# Engineering a nanobody against a BLUF domain-containing protein

The target was a BLUF domain-containing protein with this sequence: MLYELIYRSTAKPGLTEQDLEDILKTARDFNQANNLTGCLLYHGGQFLQLLEGDFQILLDLYDRIKRDSRHREFLLLHMKETDQRVYTDWTMAFKSLDQNQLGKYSSVTEFTELVTNEKESSMSKELFQAISAALVSG

The starting nanobody, numbered sequentially along its chain, was: EVQLVESGGGVVQPGGSLRLSCAASGFTISDYVMYWYRQAAGIERELIATILRDGETFYVDSVKGRFTISRDNSENTMYLQMNSLRAEDTGLYYCARRVPPGSPPAYWGQGTLVTVSS

Predicted starting complex, target first:
Amino acid sequence: MLYELIYRSTAKPGLTEQDLEDILKTARDFNQANNLTGCLLYHGGQFLQLLEGDFQILLDLYDRIKRDSRHREFLLLHMKETDQRVYTDWTMAFKSLDQNQLGKYSSVTEFTELVTNEKESSMSKELFQAISAALVSG
Amino acid sequence: EVQLVESGGGVVQPGGSLRLSCAASGFTISDYVMYWYRQAAGIERELIATILRDGETFYVDSVKGRFTISRDNSENTMYLQMNSLRAEDTGLYYCARRVPPGSPPAYWGQGTLVTVSS
């Protein structure tokens, strides 16, 4: 069964560009080995991540992610069954967004505005859909 | 030496409730990601609910809002509270422990039968 999971977290103080590159390499290697896809966003010291794949593998990975010392203050925003991937060709897409760049995709100004949505759609899912569409068009 | 024993299955009418138990021995239940699976006749086992090591819980959409997974670490036991049962919930229910991420569960219980019929 194909599922999607979205969470946000707070990056550790002093996170460097090298830390981000290391995170991405580890994520891409794991995702390729486990048929996962997704996108990692960074804005204002916050991470927002979409992961797509098998329900069981996603939850095992999320449990591991929550123990990673490079971030804290986790909030699960979204976990739902889906018919298709948003990031089909991406083991892990990445964007680091300043305020202007984020504003092109969403009315959200800080990831901490995002809350858990028990209903069908969420602002976090819409943001990832907008970014995916932009990646396809170039 | 690792054992998982399910219990609490039975016959229930549609709309009814059951609580399943999974008693663990040979390991500490909170040290592992734990799962509930179910198997209808002639079908592969399907994962239905998960509890993470920190206690956060997750469900497949078909049972979300109706089933609740929990655990009592002092009893080393995991539970599945099943409410608003439907005929399609009929099957064998198994608990499982996963060892490495992304691998099939290494340890299974014997299963407990749930029959939902009018």

All structures and effects on binding described here were computed predictions, not measurements.

## CDR2 and target F55

The first design changed T to I at position 50, in the binder's CDR2. This variant was predicted to engage the target more strongly than the starting nanobody did. The starting nanobody could not be placed reliably on the target, so T50 had no contacts to compare, but I50 rested against target F55 and L59. Isoleucine branches at the same carbon as threonine but is larger and lacks the hydroxyl, which probably suited these two hydrophobic helix residues. The design became the running best.

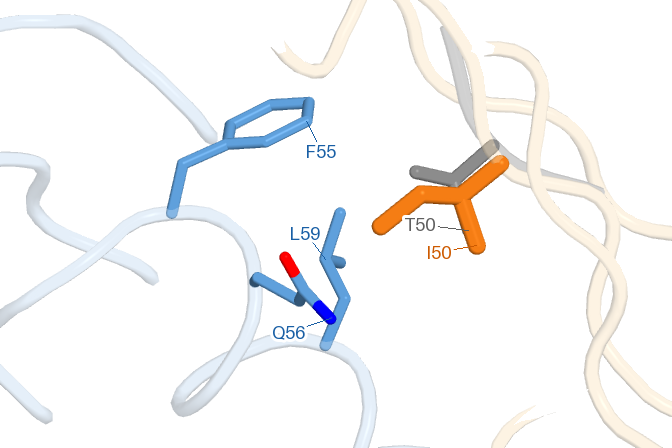
The T to I mutation at position 50, with the old side chain in gray, the new one in orange, and target F55, Q56 and L59 in blue. Only one of the repeated predictions is pictured each time, with dashes for its possible hydrogen bonds; a bond that most other predictions lack is treated as absent in the text.

Design 2 changed Y to N at position 59, also in CDR2. Given this mutation, binding was expected to improve. Binder Y59 had only grazed target F55, and N59 did the same, so the contacts did not explain why a small amide fared better than an aromatic ring. N59 was carried forward.

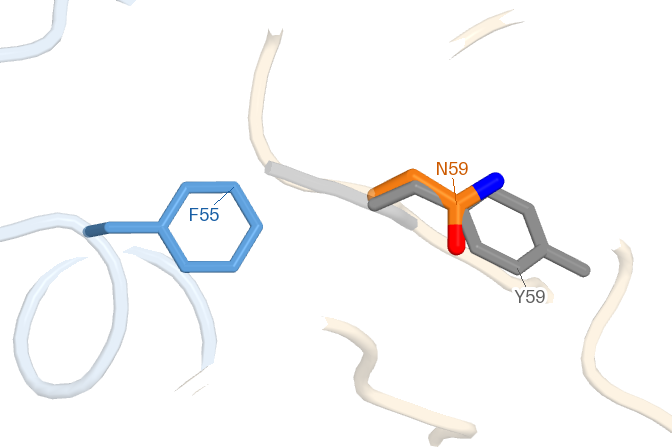
The Y to N mutation at binder position 59, beside target F55.

## Around target K66 and D60

Design 3 combined E to M at position 56 in CDR2 with R to N at position 98 in CDR3. Its modelled interface was judged better than that of the running best. Binder E56 had formed a salt bridge with target K66, whereas M56 lay against target L76. Binder R98 had formed a salt bridge with target D60, whereas N98 found no consistent partner. Elsewhere, binder P101 settled against target D60, and binder L52 lost its packing with target Y62.

Salt bridges on a protein surface often contribute little, because charged groups must shed water to pair, and the new packing may have outweighed their loss. Neither mutation could be credited alone, and both were kept.

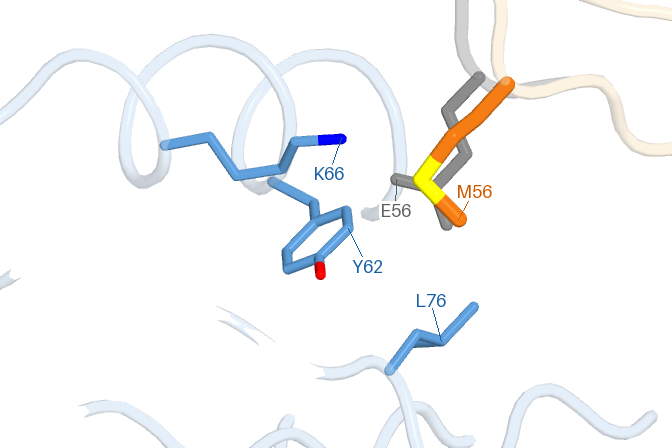
The E to M mutation at position 56, with target Y62, K66 and L76.

Design 4 changed Y to H at position 35, in CDR1, and was flagged for a predicted loss of affinity. Binder Y35 had leaned on target Q56 and made a hydrogen bond to target D60. The shorter H35 kept only the contact with Q56. A tyrosine hydroxyl is a good donor to a carboxylate, and losing that bond with nothing to replace it was a plausible cause of the decline. The running best retained Y35.

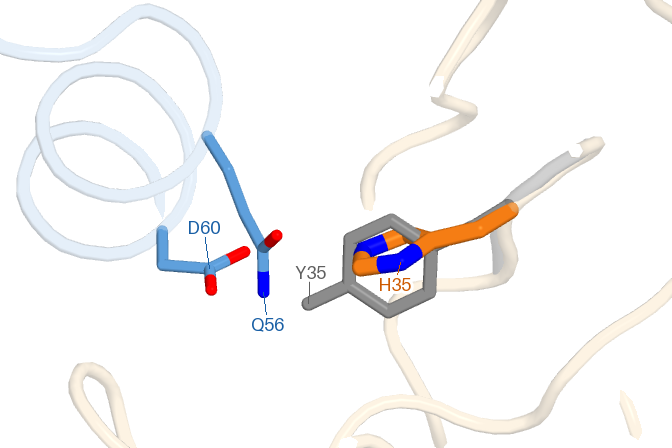
The Y to H mutation at position 35, with target Q56 and D60.

## CDR1 and CDR2 along the target helix

Design 5 carried V to I at position 33 in CDR1, with M to E at position 56 and T to P at position 57 in CDR2. The computed verdict was that the combination was beneficial. Binder V33 had touched target D63, and the longer I33 reached both D60 and D63. Restoring binder E56 exchanged the contact with target L76 for the earlier salt bridge to K66. Neither threonine nor proline at position 57 held a lasting contact.

Nearby, binder F58 left target F55 and gained packing with Y62, while binder D61 gained a hydrogen bond to the backbone of target E81. Proline restricts the backbone and might have helped to position its neighbours, but its effect was not isolated. All three mutations entered the running best.

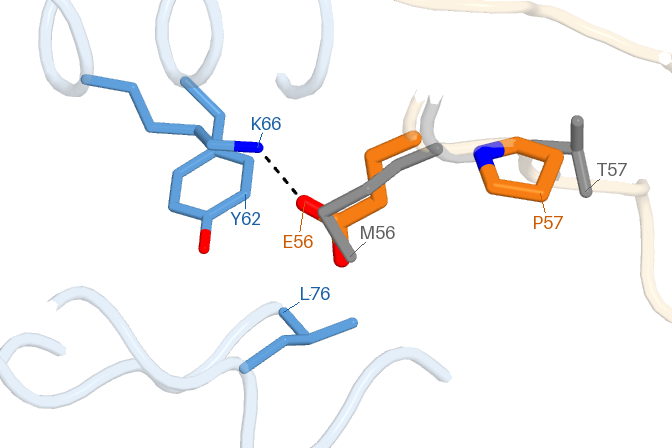
The M to E mutation at position 56 and T to P at position 57, with target Y62, K66 and L76.

Design 6 paired I to Y at position 33 with G to N at position 102, in CDR3. In the prediction, these changes seemed to hurt. Binder Y33 kept the packing against target D60 and D63 and added hydrogen bonds to both. Binder G102 had brushed target N34, I57 and D60, but N102 made no persistent contact.

The surroundings shifted too. Binder E56 gained packing and a hydrogen bond with target Y62, but binder I50 and L52 both lost their packing against target L59. Binder Y35 lost its bond to target D60, and binder D54 came close to the similarly charged target D63. The bulky tyrosine may have gained its hydrogen bonds at the expense of the hydrophobic fit, although removing a flexible glycine could also have mattered. Neither mutation was kept.

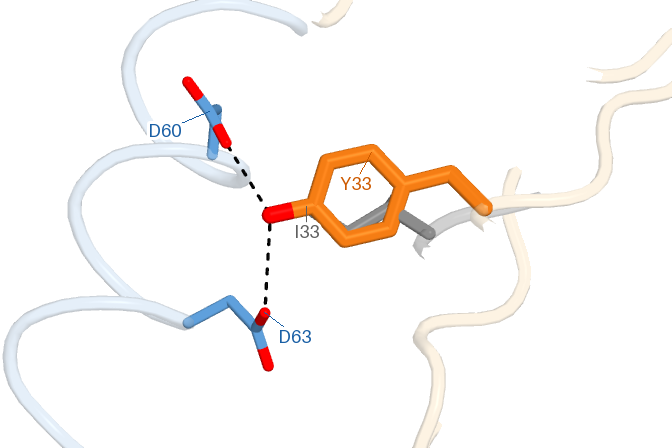
The I to Y mutation at position 33, with target D60 and D63.

Design 7 changed L to K at position 52, in CDR2. The variant was predicted to engage the target far less strongly than the running best did. Binder L52 had nestled among target L59, Y62 and D63, and with K52 no dependable binding arrangement emerged. Although target D63 offered an opposite charge, the site probably needed leucine's branched, nonpolar bulk against L59 and Y62. L52 stayed.

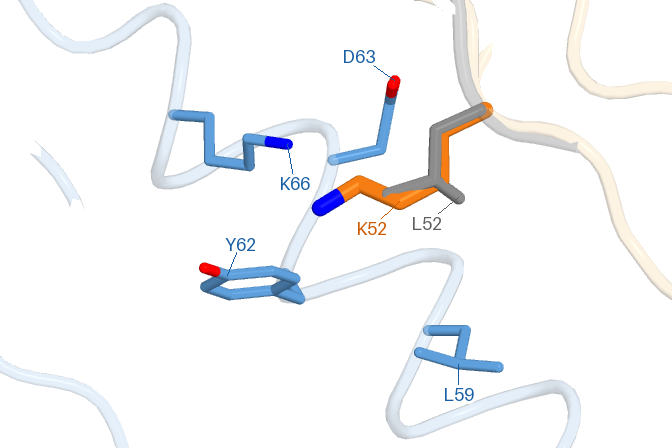
The L to K mutation at position 52, overlaid on the earlier design's pose, with target L59, Y62, D63 and K66.

Design 8 changed E to D at position 56. With this mutation, binding was expected to be essentially unaltered. Aspartate is one methylene shorter than glutamate, yet binder D56 still formed the salt bridge with target K66. The long, flexible lysine presumably absorbed the difference. The running best kept E56.

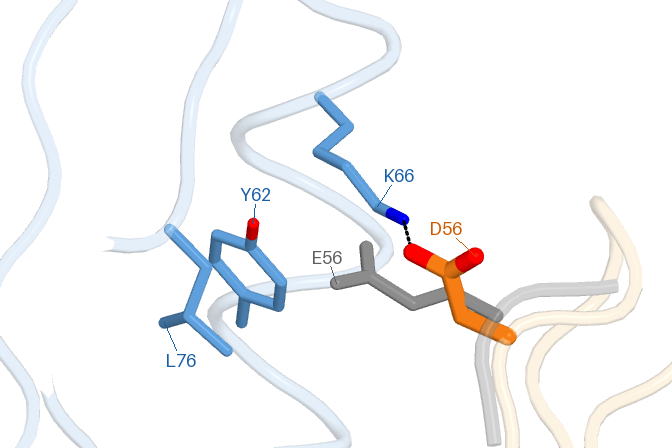
The E to D mutation at position 56, with target Y62, K66 and L76.

## CDR1 and CDR3 near target Q56 and D60

Design 9 combined Y to H at position 35 with P to G at position 100, in CDR3. Its predicted interface came out better than that of the running best. As before, binder H35 stayed against target Q56 and lacked tyrosine's hydrogen bond to D60. Binder P100 had made no regular contact, while G100 lightly touched target Q56 and D60. In addition, binder N98 gained a hydrogen bond to target D60.

The contrast with design 4 suggested that the effect of H35 depended on its surroundings. Removing the proline may have let CDR3 bring N98 into place as a substitute donor, though the mutations from design 5 also separated the two backgrounds. H35 and G100 were carried forward together.

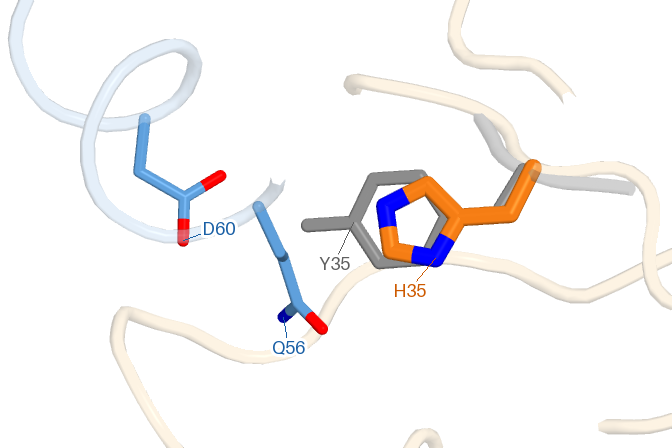
The Y to H mutation at position 35 in design 9, with target Q56 and D60.

Design 10 introduced R to E at position 53 in CDR2, with N to Y at position 98 and S to F at position 103 in CDR3. It was flagged for a large predicted loss of affinity. Binder R53 had lain against target D63 and R67, holding D63 through a salt bridge and a backbone hydrogen bond despite the positive charge of R67. Binder N98 had bonded to target D60, and binder S103 had skimmed target Q56.

The variant sat on the target differently. Its E53 paired with target R72, its Y98 made a hydrogen bond to target S69, and its F103 pressed against target I23, A27 and Q49. Reversing a charge beside target D63 could have destabilized the earlier arrangement, but either new aromatic ring might also have contributed. All three mutations were discarded.

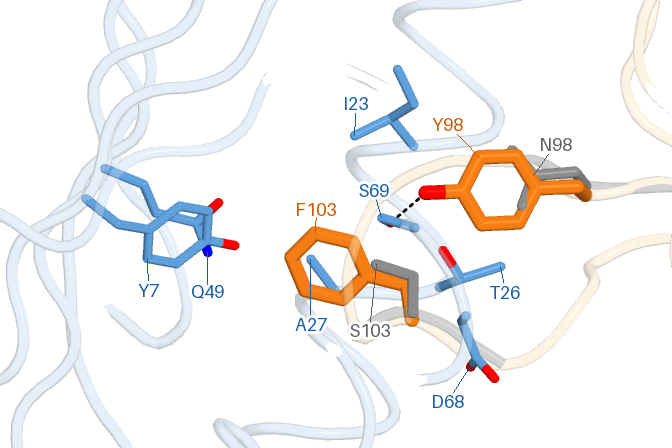
The S to F mutation at position 103 and N to Y at position 98, with the earlier binder overlaid on the variant's pose and target Y7, I23, T26, A27, Q49, D68 and S69 shown.

## CDR2 beside target L59 and Y62

Design 11 combined L to A at position 52 with E to T at position 56. The pair was computed to be strongly detrimental. The binder could no longer be positioned with confidence, leaving no new contacts to inspect. Alanine would fill little of the space that binder L52 had occupied against target L59, Y62 and D63, and threonine could not replace the salt bridge from binder E56 to target K66. Since an uncharged residue at position 56 had been tolerated in design 3, the loss of leucine was the likelier cause. The running best was unchanged.

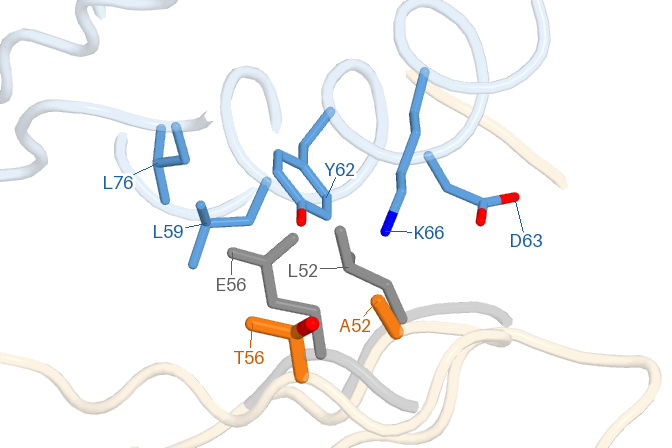
The L to A mutation at position 52 and E to T at position 56, with target L59, Y62, D63, K66 and L76.

Design 12 changed only L to H at position 52. This seemed to hurt predicted binding greatly. Once again, leucine's fit against target L59, Y62 and D63 gave way to an uncertain placement of the whole binder. Histidine has comparable bulk but is flat and polar. Together with the lysine and alanine variants, it suggested that this site needed both sufficient size and hydrophobic character. L52 was retained.

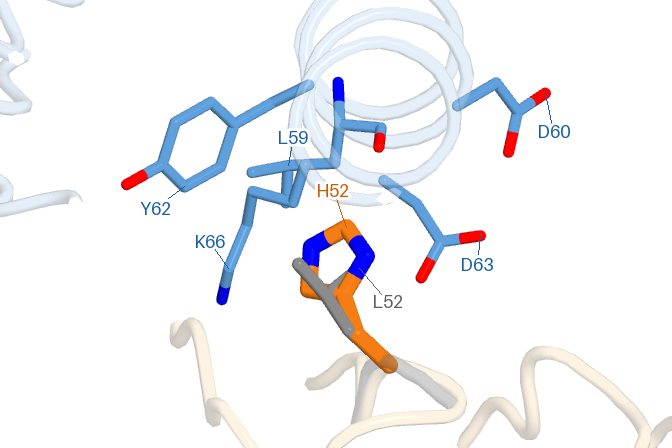
The L to H mutation at position 52, overlaid on the earlier design's pose, with target L59, D60, Y62, D63 and K66.

## The CDR3 edge and the CDR2 core

Design 13 changed G to D at position 100. The variant was predicted to engage the target about as strongly as the running best did. Binder G100 had made glancing contact with target Q56 and D60, and D100 only grazed D60, perhaps too lightly for the two negative charges to matter. This tolerance argued against a special need for glycine, although G100 remained in the running best.

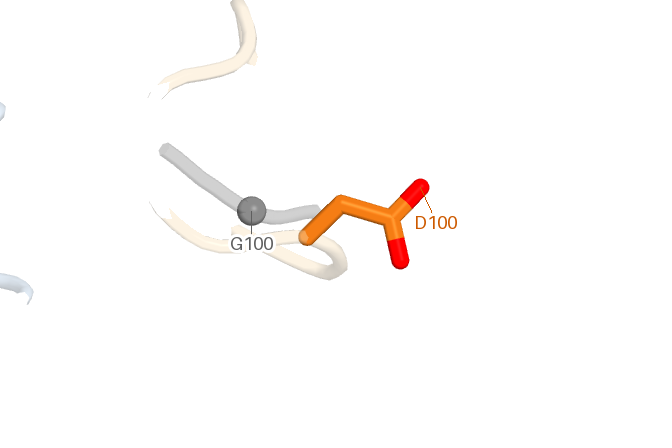
The G to D mutation at position 100, with no target residue near enough to be drawn.

Design 14 paired I to L at position 50 with D to L at position 54, both in CDR2. Given these mutations, binding was expected to be greatly diminished. Binder L50 still met target F55 and L59 but lacked isoleucine's contact with Q56. Binder D54 had formed a salt bridge with target K66, whereas L54 merely brushed target D63 and R67.

Hydrogen bonds also disappeared between binder K64 and the backbone of target M79, and between binder N98 and target D60. A nonpolar residue among charged neighbours, altered branching at position 50, or both may have disturbed the wider fit. Neither mutation was adopted.

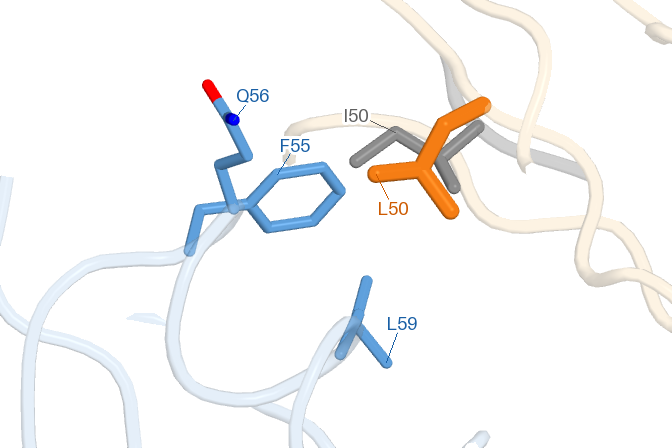
The I to L mutation at position 50, with target F55, Q56 and L59.

Design 15 changed N to I at position 98. Its modelled interface was judged worse than that of the running best. Binder N98 had made a hydrogen bond to target D60, whereas I98 only skimmed target Q56 and D60. An isoleucine side chain cannot donate a hydrogen bond, so it probably left the carboxylate short of a partner. N98 stayed.

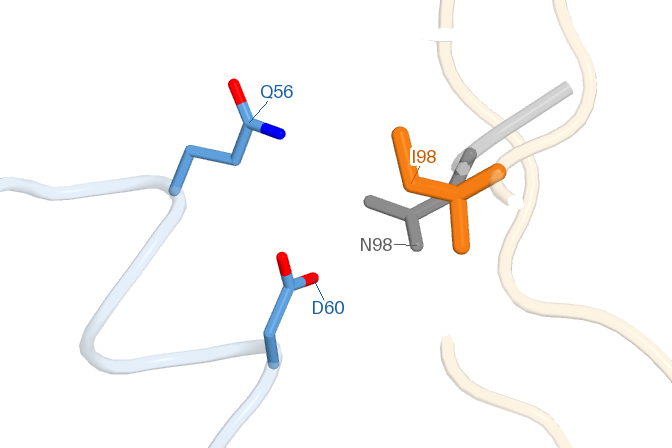
The N to I mutation at position 98, with target Q56 and D60.

## The whole interface

The best design overall was design 9, predicted to bind far better than the starting nanobody. It carried the new residues I33, H35, I50, P57, N59, N98 and G100, with position 56 back at its original glutamate.

Its sequence was: EVQLVESGGGVVQPGGSLRLSCAASGFTISDYIMHWYRQAAGIERELIAIILRDGEPFNVDSVKGRFTISRDNSENTMYLQMNSLRAEDTGLYYCARNVGPGSPPAYWGQGTLVTVSS

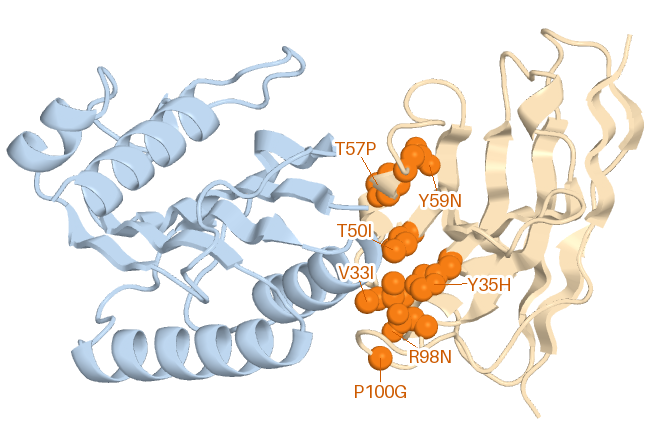
The final complex, with the target in pale blue, the binder in pale orange, and side chains that differ from the start as orange spheres.

The predictions for this confidently modelled interface favored a hydrophobic centre built on CDR2. Binder I50 covered target F55, Q56 and L59, binder L52 met target L59, Y62 and D63, and binder F58 spanned target L59, Y62, L76 and M79. The binder's framework extended the surface, with L47 and V60 against target F55, D61 bonded to target Y3 and E81, and K64 bonded to the backbone of target M79. Neither F58 nor these framework residues were varied, so their roles rested on structure alone.

Around that centre, the predictions favored complementary polar groups on the binder: arginine at position 53 for target D63, aspartate at 54 and either acidic residue at 56 for target K66, and a hydrogen bond donor for target D60, finally supplied by N98. Binder I33, H35 and P101 added packing against target D63, Q56 and F30 respectively, while position 100 accepted glycine or aspartate.

Above all, the predictions argued against a charged, polar or very small residue at binder position 52. They also disfavored removing the donor to target D60 without a replacement. Reversing the charge at binder position 53, placing leucine at both 50 and 54, and putting tyrosine at 33 appeared unfavorable as well, though each was seen only in a design with several mutations.